The target was an acetyltransferase (GNAT) family protein from Umboniibacter.

Target sequence: MSEAVTVYYLAIESADFVAVSSQPEGCEIKQSTQSVGALNAFFYRWVGADWGWTDKLELTSEQWQTHAEGCELWIIYDRGTPAGYFELATEKGVTDLQYFGLAPHAVGRGLGKFALEFAIAQGLLRSPKLTVNTCTWDHPAALPNYLARGFKPLYQEVEQRE

Starting nanobody, numbered sequentially along the chain: QVQLVETGGGLVQTGGSLRLSCKASGRTSSLRAMGWFRQAPGKERDFVAKIRVIFGLTTYADSVKGRFTISRDNASNMVYLLMNNLKPEDTAVYYCAASVIPGFDKDNAEDYLYWGQGTQVTVSS

Backbone model:
Amino acid sequence: MSEAVTVYYLAIESADFVAVSSQPEGCEIKQSTQSVGALNAFFYRWVGADWGWTDKLELTSEQWQTHAEGCELWIIYDRGTPAGYFELATEKGVTDLQYFGLAPHAVGRGLGKFALEFAIAQGLLRSPKLTVNTCTWDHPAALPNYLARGFKPLYQEVEQRE
Amino acid sequence: QVQLVETGGGLVQTGGSLRLSCKASGRTSSLRAMGWFRQAPGKERDFVAKIRVIFGLTTYADSVKGRFTISRDNASNMVYLLMNNLKPEDTAVYYCAASVIPGFDKDNAEDYLYWGQGTQVTVSS
């Protein structure tokens, strides 16, 4: 049975960015500086499992390596344990926050707001404009959290999903 | 899962023009690039043009630069290929293709996960 899913496309610029969160105790965010596609695939499967992230599940190892070489992988740690990730992809004047999410064990532990602000700050260091999209299948706090940090709507679309 | 459906193919005389359309449906928010390939009888499938979904950057095969224009309507998930000054060597089945893979810089068919059924373009002498 198909379901209508709304996808929101958003953008933010430095002048609109609002960062109010303090770094939670034990929270560290580090870039994985070598491109290792298997690591991106792991986080995609792990973080996306509850949110319907299925479009890349059948990518080959070579395709995941191509994916990894096209973006930066950042890992969110909670007291030494990986707790989530985000990816930034940059091309002339625009950076996209292509994935952002917490692992199931870390949702609701107060990490998300700081981690999102950190990700936006990193994106805006690379480009004057940072984009993201989110949909009605994602965590219900996702869209409000983006808007609260200064993201503005660009457009939206409706997808039919099974 | 993304479905791609091409329209707009047909028969045209040398020097003529056609506009191909490709409608994407399904989980289109995962797409990072859309483009066109073509395959003439007895030949390999060749890259024609692509457009980056988020960034809008376009890339063209050398053989079509200046004659073909790729464009995309974000709200409708339509991709267009405007083909001007057509030549007999442009005769081929044209395929719409889409990729979820970011940041690739080679235009190999292997990087495109989704393919349309193809539409025939025939350019007569």

Nothing was measured in a laboratory; every structure and outcome below came from a computational prediction.

## Step 1: Ser29, Ile54 and Pro102

Mutating the binder's Ser29 to Phe (CDR1), Ile54 to Ala (CDR2) and Pro102 to Val (CDR3) ranked lower than the starting design, which remained the running best. Ser29 had hydrogen-bonded to target Glu159 through both side chain and backbone, whereas Phe only rested against Glu159 and Arg161. Ala54 lost the contact with target Asp96, and Val102 merely grazed His67 and Gln98, where proline had packed. Any of these losses could have contributed.

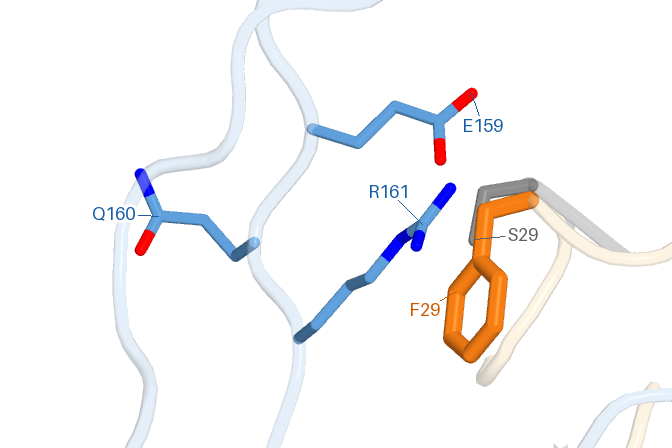
Ser29 to Phe near target Glu159, Gln160 and Arg161, with the old binder overlaid on the new pose (old side chain gray, new orange, target residues blue). Each close-up shows one of several predicted models, with close polar atoms joined by dashes; the description keeps to bonds found in a majority of the models.

## Step 2: Ser29, Arg52 and Ile54

With Ser29 to Tyr, Arg52 to His (CDR2) and Ile54 to Asn, the binder was far less likely to bind, by the model, and the starting design was kept. No reliable complex was predicted, so the new contacts were unknown. The original residues had supplied hydrogen bonds to target Glu159, a salt bridge to Glu91 and packing against Asp96, respectively.

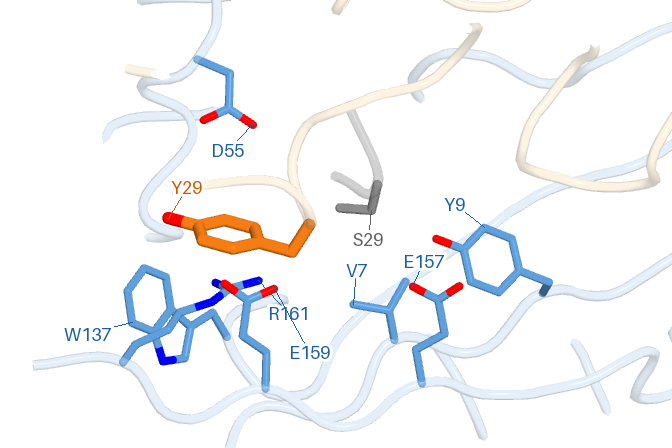
Ser29 to Tyr, with target Val7, Glu157, Glu159 and Arg161.

## Step 3: Phe55

Phe55 to Thr, in CDR2, ranked higher and became the running best. The ring had lain against target Glu91, Val94 and Asp96. Threonine still packed against the first two and added a hydrogen bond to Glu91, suggesting that a compact, hydroxyl-bearing side chain suited this partly acidic surface. Elsewhere, binder Arg32 gained a hydrogen bond to target Gln98, and binder Ile54 reached target Val94.

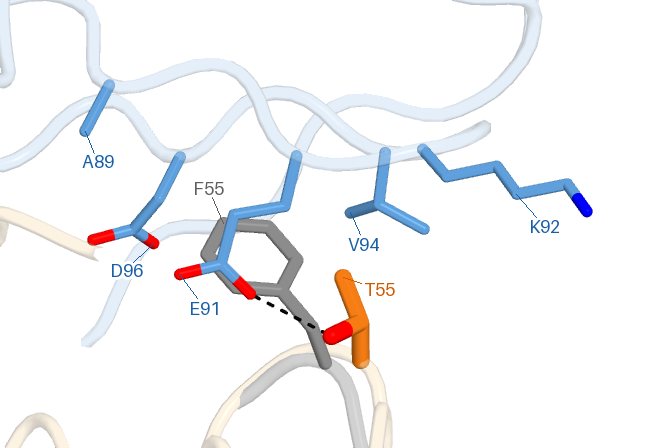
Phe55 to Thr, with target Glu91, Val94 and Asp96.

## Step 4: Leu57, Val100 and Pro102

Leu57 to Ile (CDR2), Val100 to Thr (CDR3) and Pro102 to Thr left the ranking about level and were not carried forward. Ile57 met target Lys92, where leucine had no lasting contact. Thr100 kept the backbone hydrogen bond to target Lys56 but lost valine's packing there. Thr102 added hydrogen bonds to target Gln98 and, through its backbone, His67. Gains and losses may have cancelled.

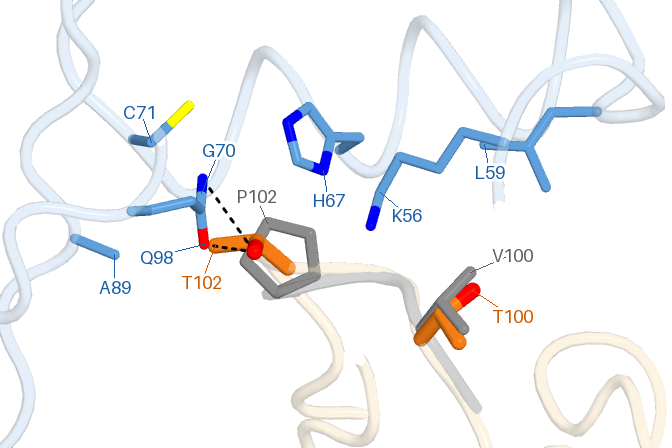
Pro102 to Thr and Val100 to Thr, with target Lys56, His67, Gly70 and Gln98.

## Step 5: Ser29, Thr55 and Leu57

The combination of Ser29 to Gln, Thr55 to Ser and Leu57 to Arg ranked far lower and was discarded. The model could not place this variant with confidence. It altered two hydrogen-bonding residues, Ser29 at target Glu159 and Thr55 at target Glu91, and added a charge at position 57, so no single cause could be identified.

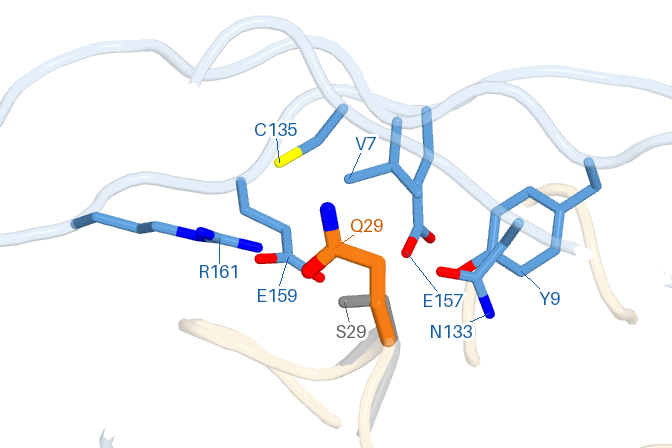
Ser29 to Gln, overlaid on the earlier design's pose, with target Val7, Glu157, Glu159 and Arg161.

## Step 6: Arg52, Pro102 and Asp111

Arg52 to Ser, Pro102 to Ser and Asp111 to Asn (CDR3) made the binder more likely to bind, by the model, and all three entered the running best. Ser52 replaced the salt bridge to target Glu91 with a hydrogen bond. Ser102 hydrogen-bonded to target Gln98 and, through its backbone, His67; proline has neither a hydroxyl nor a backbone NH to offer. Position 111 stayed marginal, while binder Ile101 gained packing on target Leu59 and Ile54 lost it on Val94. Thr102 had formed the same bonds in step 4 without a net gain, so these alone could not be credited.

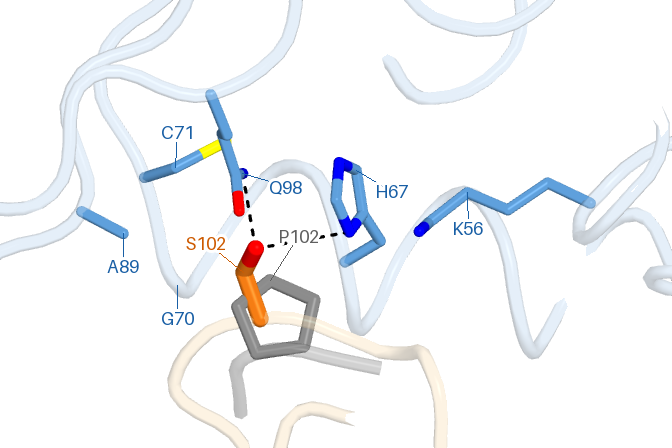
Pro102 to Ser, with target His67, Gly70, Cys71 and Gln98.

## Step 7: Ala33, Ile54 and Tyr112

After Ala33 to Ser (CDR1), Ile54 to Leu and Tyr112 to Phe (CDR3), the ranking was essentially unchanged, and the running best stood. Leucine extended the packing at position 54 from target Asp96 to Glu91, Val94 and Thr131 as well. Positions 33 and 112 made no persistent contact before or after. The contacts did not explain why broader packing brought no benefit.

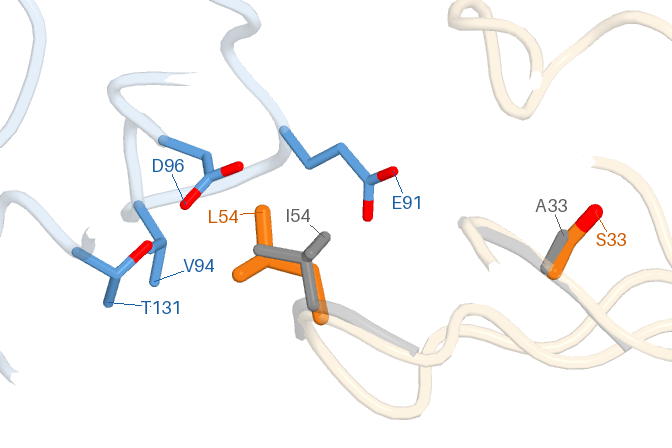
Ile54 to Leu and Ala33 to Ser, with target Glu91, Val94, Asp96 and Thr131.

## Step 8: Ile101

Ile101 to Ser, in CDR3, ranked lower and was dropped. Isoleucine had spanned target Leu59, Thr66 and His67, whereas serine reached only His67. As this was the sole mutation, it suggested that a sizeable nonpolar side chain was needed to cover this largely helical surface.

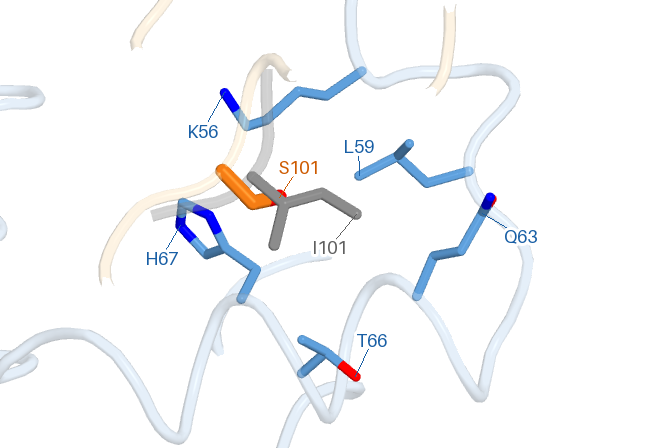
Ile101 to Ser, with target Leu59, Gln63, Thr66 and His67.

## Step 9: Thr28, Arg32 and Leu113

A variant with Thr28 to Arg and Arg32 to Tyr (both CDR1), plus Leu113 to Val (CDR3), ranked about the same and was not adopted. Arg28 turned a hydrogen bond to target Glu157 into a salt bridge and also bonded to the backbone of Val158. Tyr32 still packed against target Gln98, but gave up arginine's hydrogen bond to it and the salt bridge to Asp96. Val113 lost leucine's contact with target Glu58. One salt bridge may simply have offset the other.

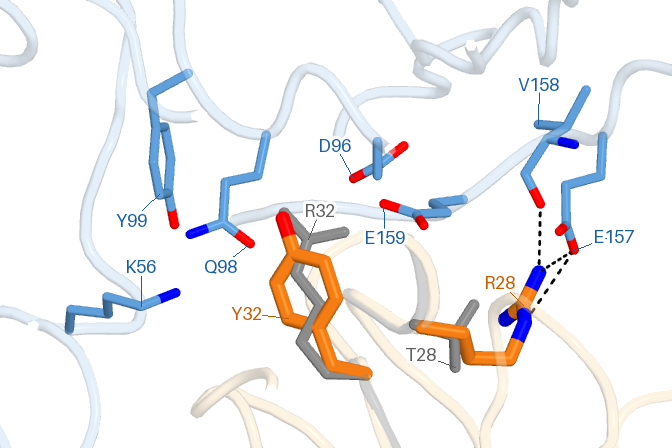
Arg32 to Tyr and Thr28 to Arg, with target Asp96, Gln98, Glu157 and Glu159.

## Step 10: Thr28, Ile101 and Leu113

Thr28 to Ser, Ile101 to Leu and Leu113 to Asp gave a design less likely to bind, by the model, and the running best was retained. Ser28 preserved the hydrogen bonds to target Glu157 and Glu159. Leu101 touched target Gln63 in place of His67, and Asp113 traded packing on target Glu58 for a hydrogen bond to Gln63. A new negative charge near this acidic stretch may have been unfavorable, although its effect was not isolated.

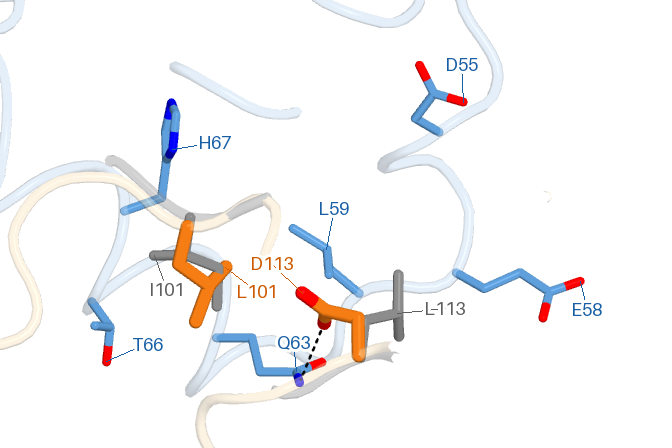
Ile101 to Leu and Leu113 to Asp, with target Glu58, Leu59, Gln63 and His67.

## Step 11: Ile101 and Gly103

Pairing Ile101 to Leu with Gly103 to Asn (CDR3) made little difference to the ranking, and neither was retained. Leu101 kept isoleucine's contacts with target Leu59, Thr66 and His67 and added Gln63, so leucine appeared tolerable there. Glycine had only brushed target Gly70, while asparagine packed against Gly70 and Thr66 and hydrogen-bonded to the Thr66 backbone. Why these additions did not help was unclear.

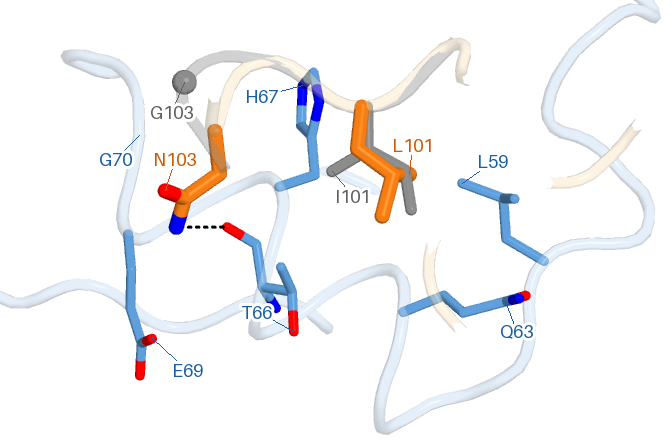
Ile101 to Leu and Gly103 to Asn, with target Leu59, Thr66, His67 and Gly70.

## Step 12: Ser30, Ile54 and Thr55

Ser30 to Asn (CDR1), Ile54 to Asp and Thr55 to Arg ranked far below the running best and were set aside. No dependable binding arrangement emerged. Ser30 had lain against target Asp55, Ile54 against Asp96, and Thr55 against Glu91 and Val94. An aspartate beside target Asp96 could have been repelled, and arginine may have been too long for threonine's place, but neither idea was tested alone.

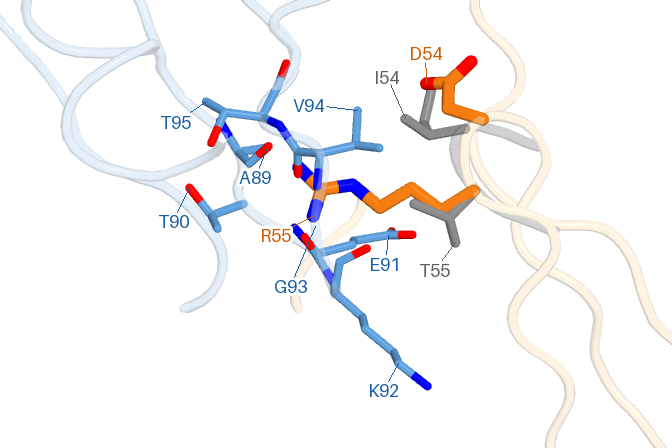
Thr55 to Arg and Ile54 to Asp, overlaid on the earlier design's pose, with target Glu91, Lys92 and Val94.

## Step 13: Ile54 and Gly103

Ile54 to Leu together with Gly103 to Asn ranked higher, giving a new running best. Leu54 added target Glu91 and Val94 to isoleucine's contact with Asp96. Asn103 again hydrogen-bonded to the backbone of target Thr66 and packed against Thr66 and Gly70. Binder Arg32 and framework Asn74 lost packing on target Gln98 and Tyr155, respectively. Each mutation had appeared in a neutral combination (steps 7 and 11), so either the benefit needed both, or the earlier accompanying mutations had masked it.

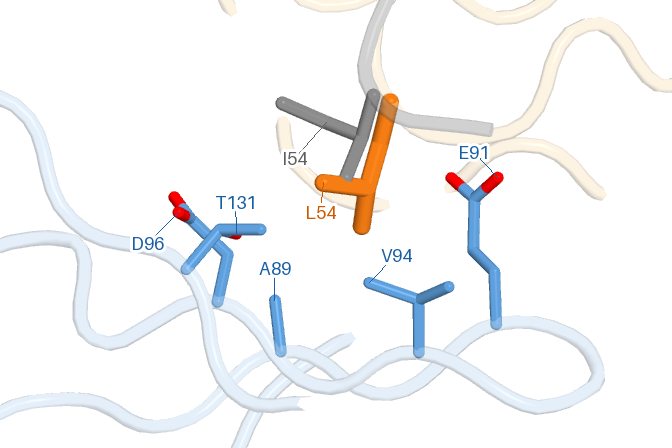
Ile54 to Leu, with target Glu91, Val94 and Asp96.

## Step 14: Thr55

The reversion Thr55 to Phe left the binder less likely to bind, by the model, so threonine stayed. The ring packed against target Glu91 and Val94 but could not hydrogen-bond to Glu91. Binder Leu54 lost contact with both residues, and Arg32 lost its salt bridge to target Asp96. New packing by binder Phe104 and Leu113 evidently did not compensate. As in step 3, threonine seemed to serve both its own site and its neighbors better.

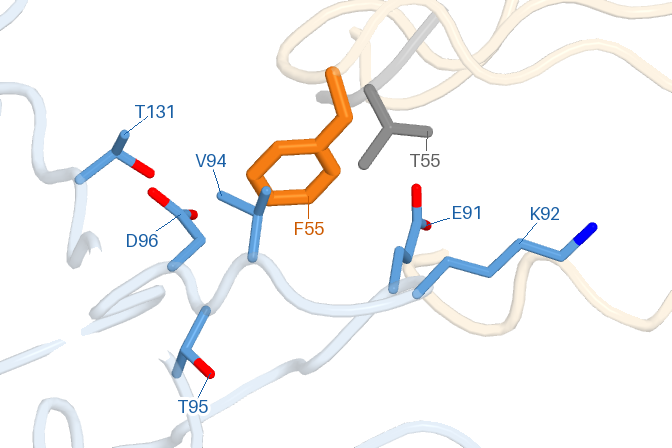
Thr55 to Phe, with target Glu91, Val94 and Asp96.

## Step 15: Gly26

Gly26 to His, in CDR1, ranked lower and was not kept. Neither residue made more than a glancing contact, but the adjacent binder Arg27 lost its hydrogen bonds to target Thr54 and the Gly52 backbone, forming a salt bridge with Glu157 instead. Glycine may have allowed a loop shape that held Arg27 in its original position.

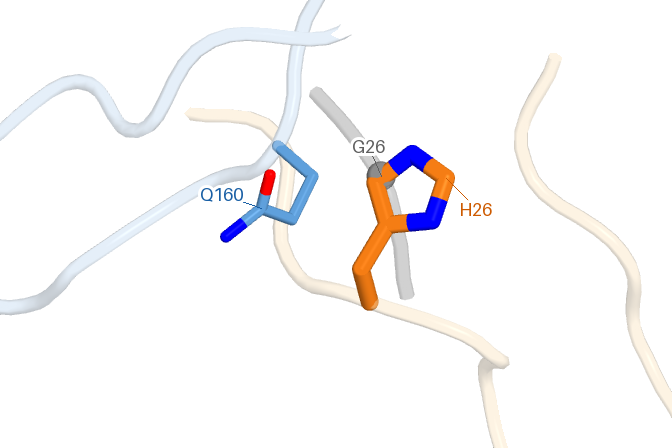
Gly26 to His, with target Gln160.

## Final design and target preferences

The best design overall came from step 13 and ranked far higher than the start, with a confidently predicted interface. It carried Arg52 to Ser, Ile54 to Leu, Phe55 to Thr, Pro102 to Ser, Gly103 to Asn and Asp111 to Asn.

Final sequence: QVQLVETGGGLVQTGGSLRLSCKASGRTSSLRAMGWFRQAPGKERDFVAKISVLTGLTTYADSVKGRFTISRDNASNMVYLLMNNLKPEDTAVYYCAASVISNFDKDNAENYLYWGQGTQVTVSS

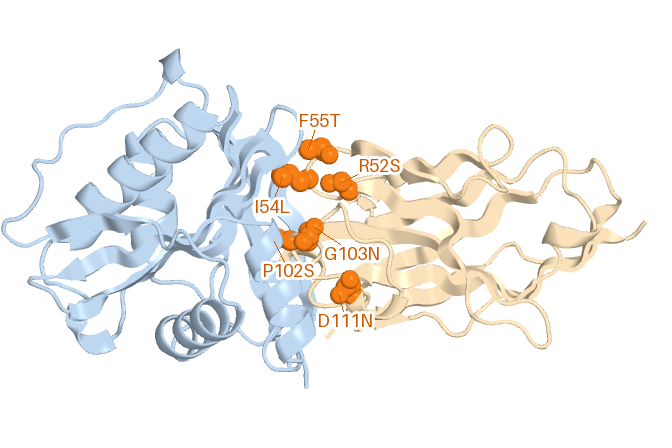
The whole final complex, with the target pale blue, the binder pale orange and side chains differing from the start as orange spheres.

At target Glu91, Val94 and Asp96, the predictions favored small hydroxyl-bearing residues at binder positions 52 and 55, an aliphatic residue at 54, and Arg32 as a partner for Asp96. Along target Leu59 to Gly70, they favored a large aliphatic side chain at binder position 101, followed by Ser102 and Asn103 bonding to target His67, Gln98 and Thr66. In CDR1, they favored keeping Gly26, Arg27 bonded to target Gly52 and Thr54, and hydrogen bonds from positions 28 and 29 to target Glu157 and Glu159.

The clearest mutations to avoid, each tested alone, were His26, Phe55 and Ser101. Larger residues at 29, Ala, Asn or Asp at 54, and Asp113 appeared only in lower-ranked combinations, so the predictions argued against them less firmly.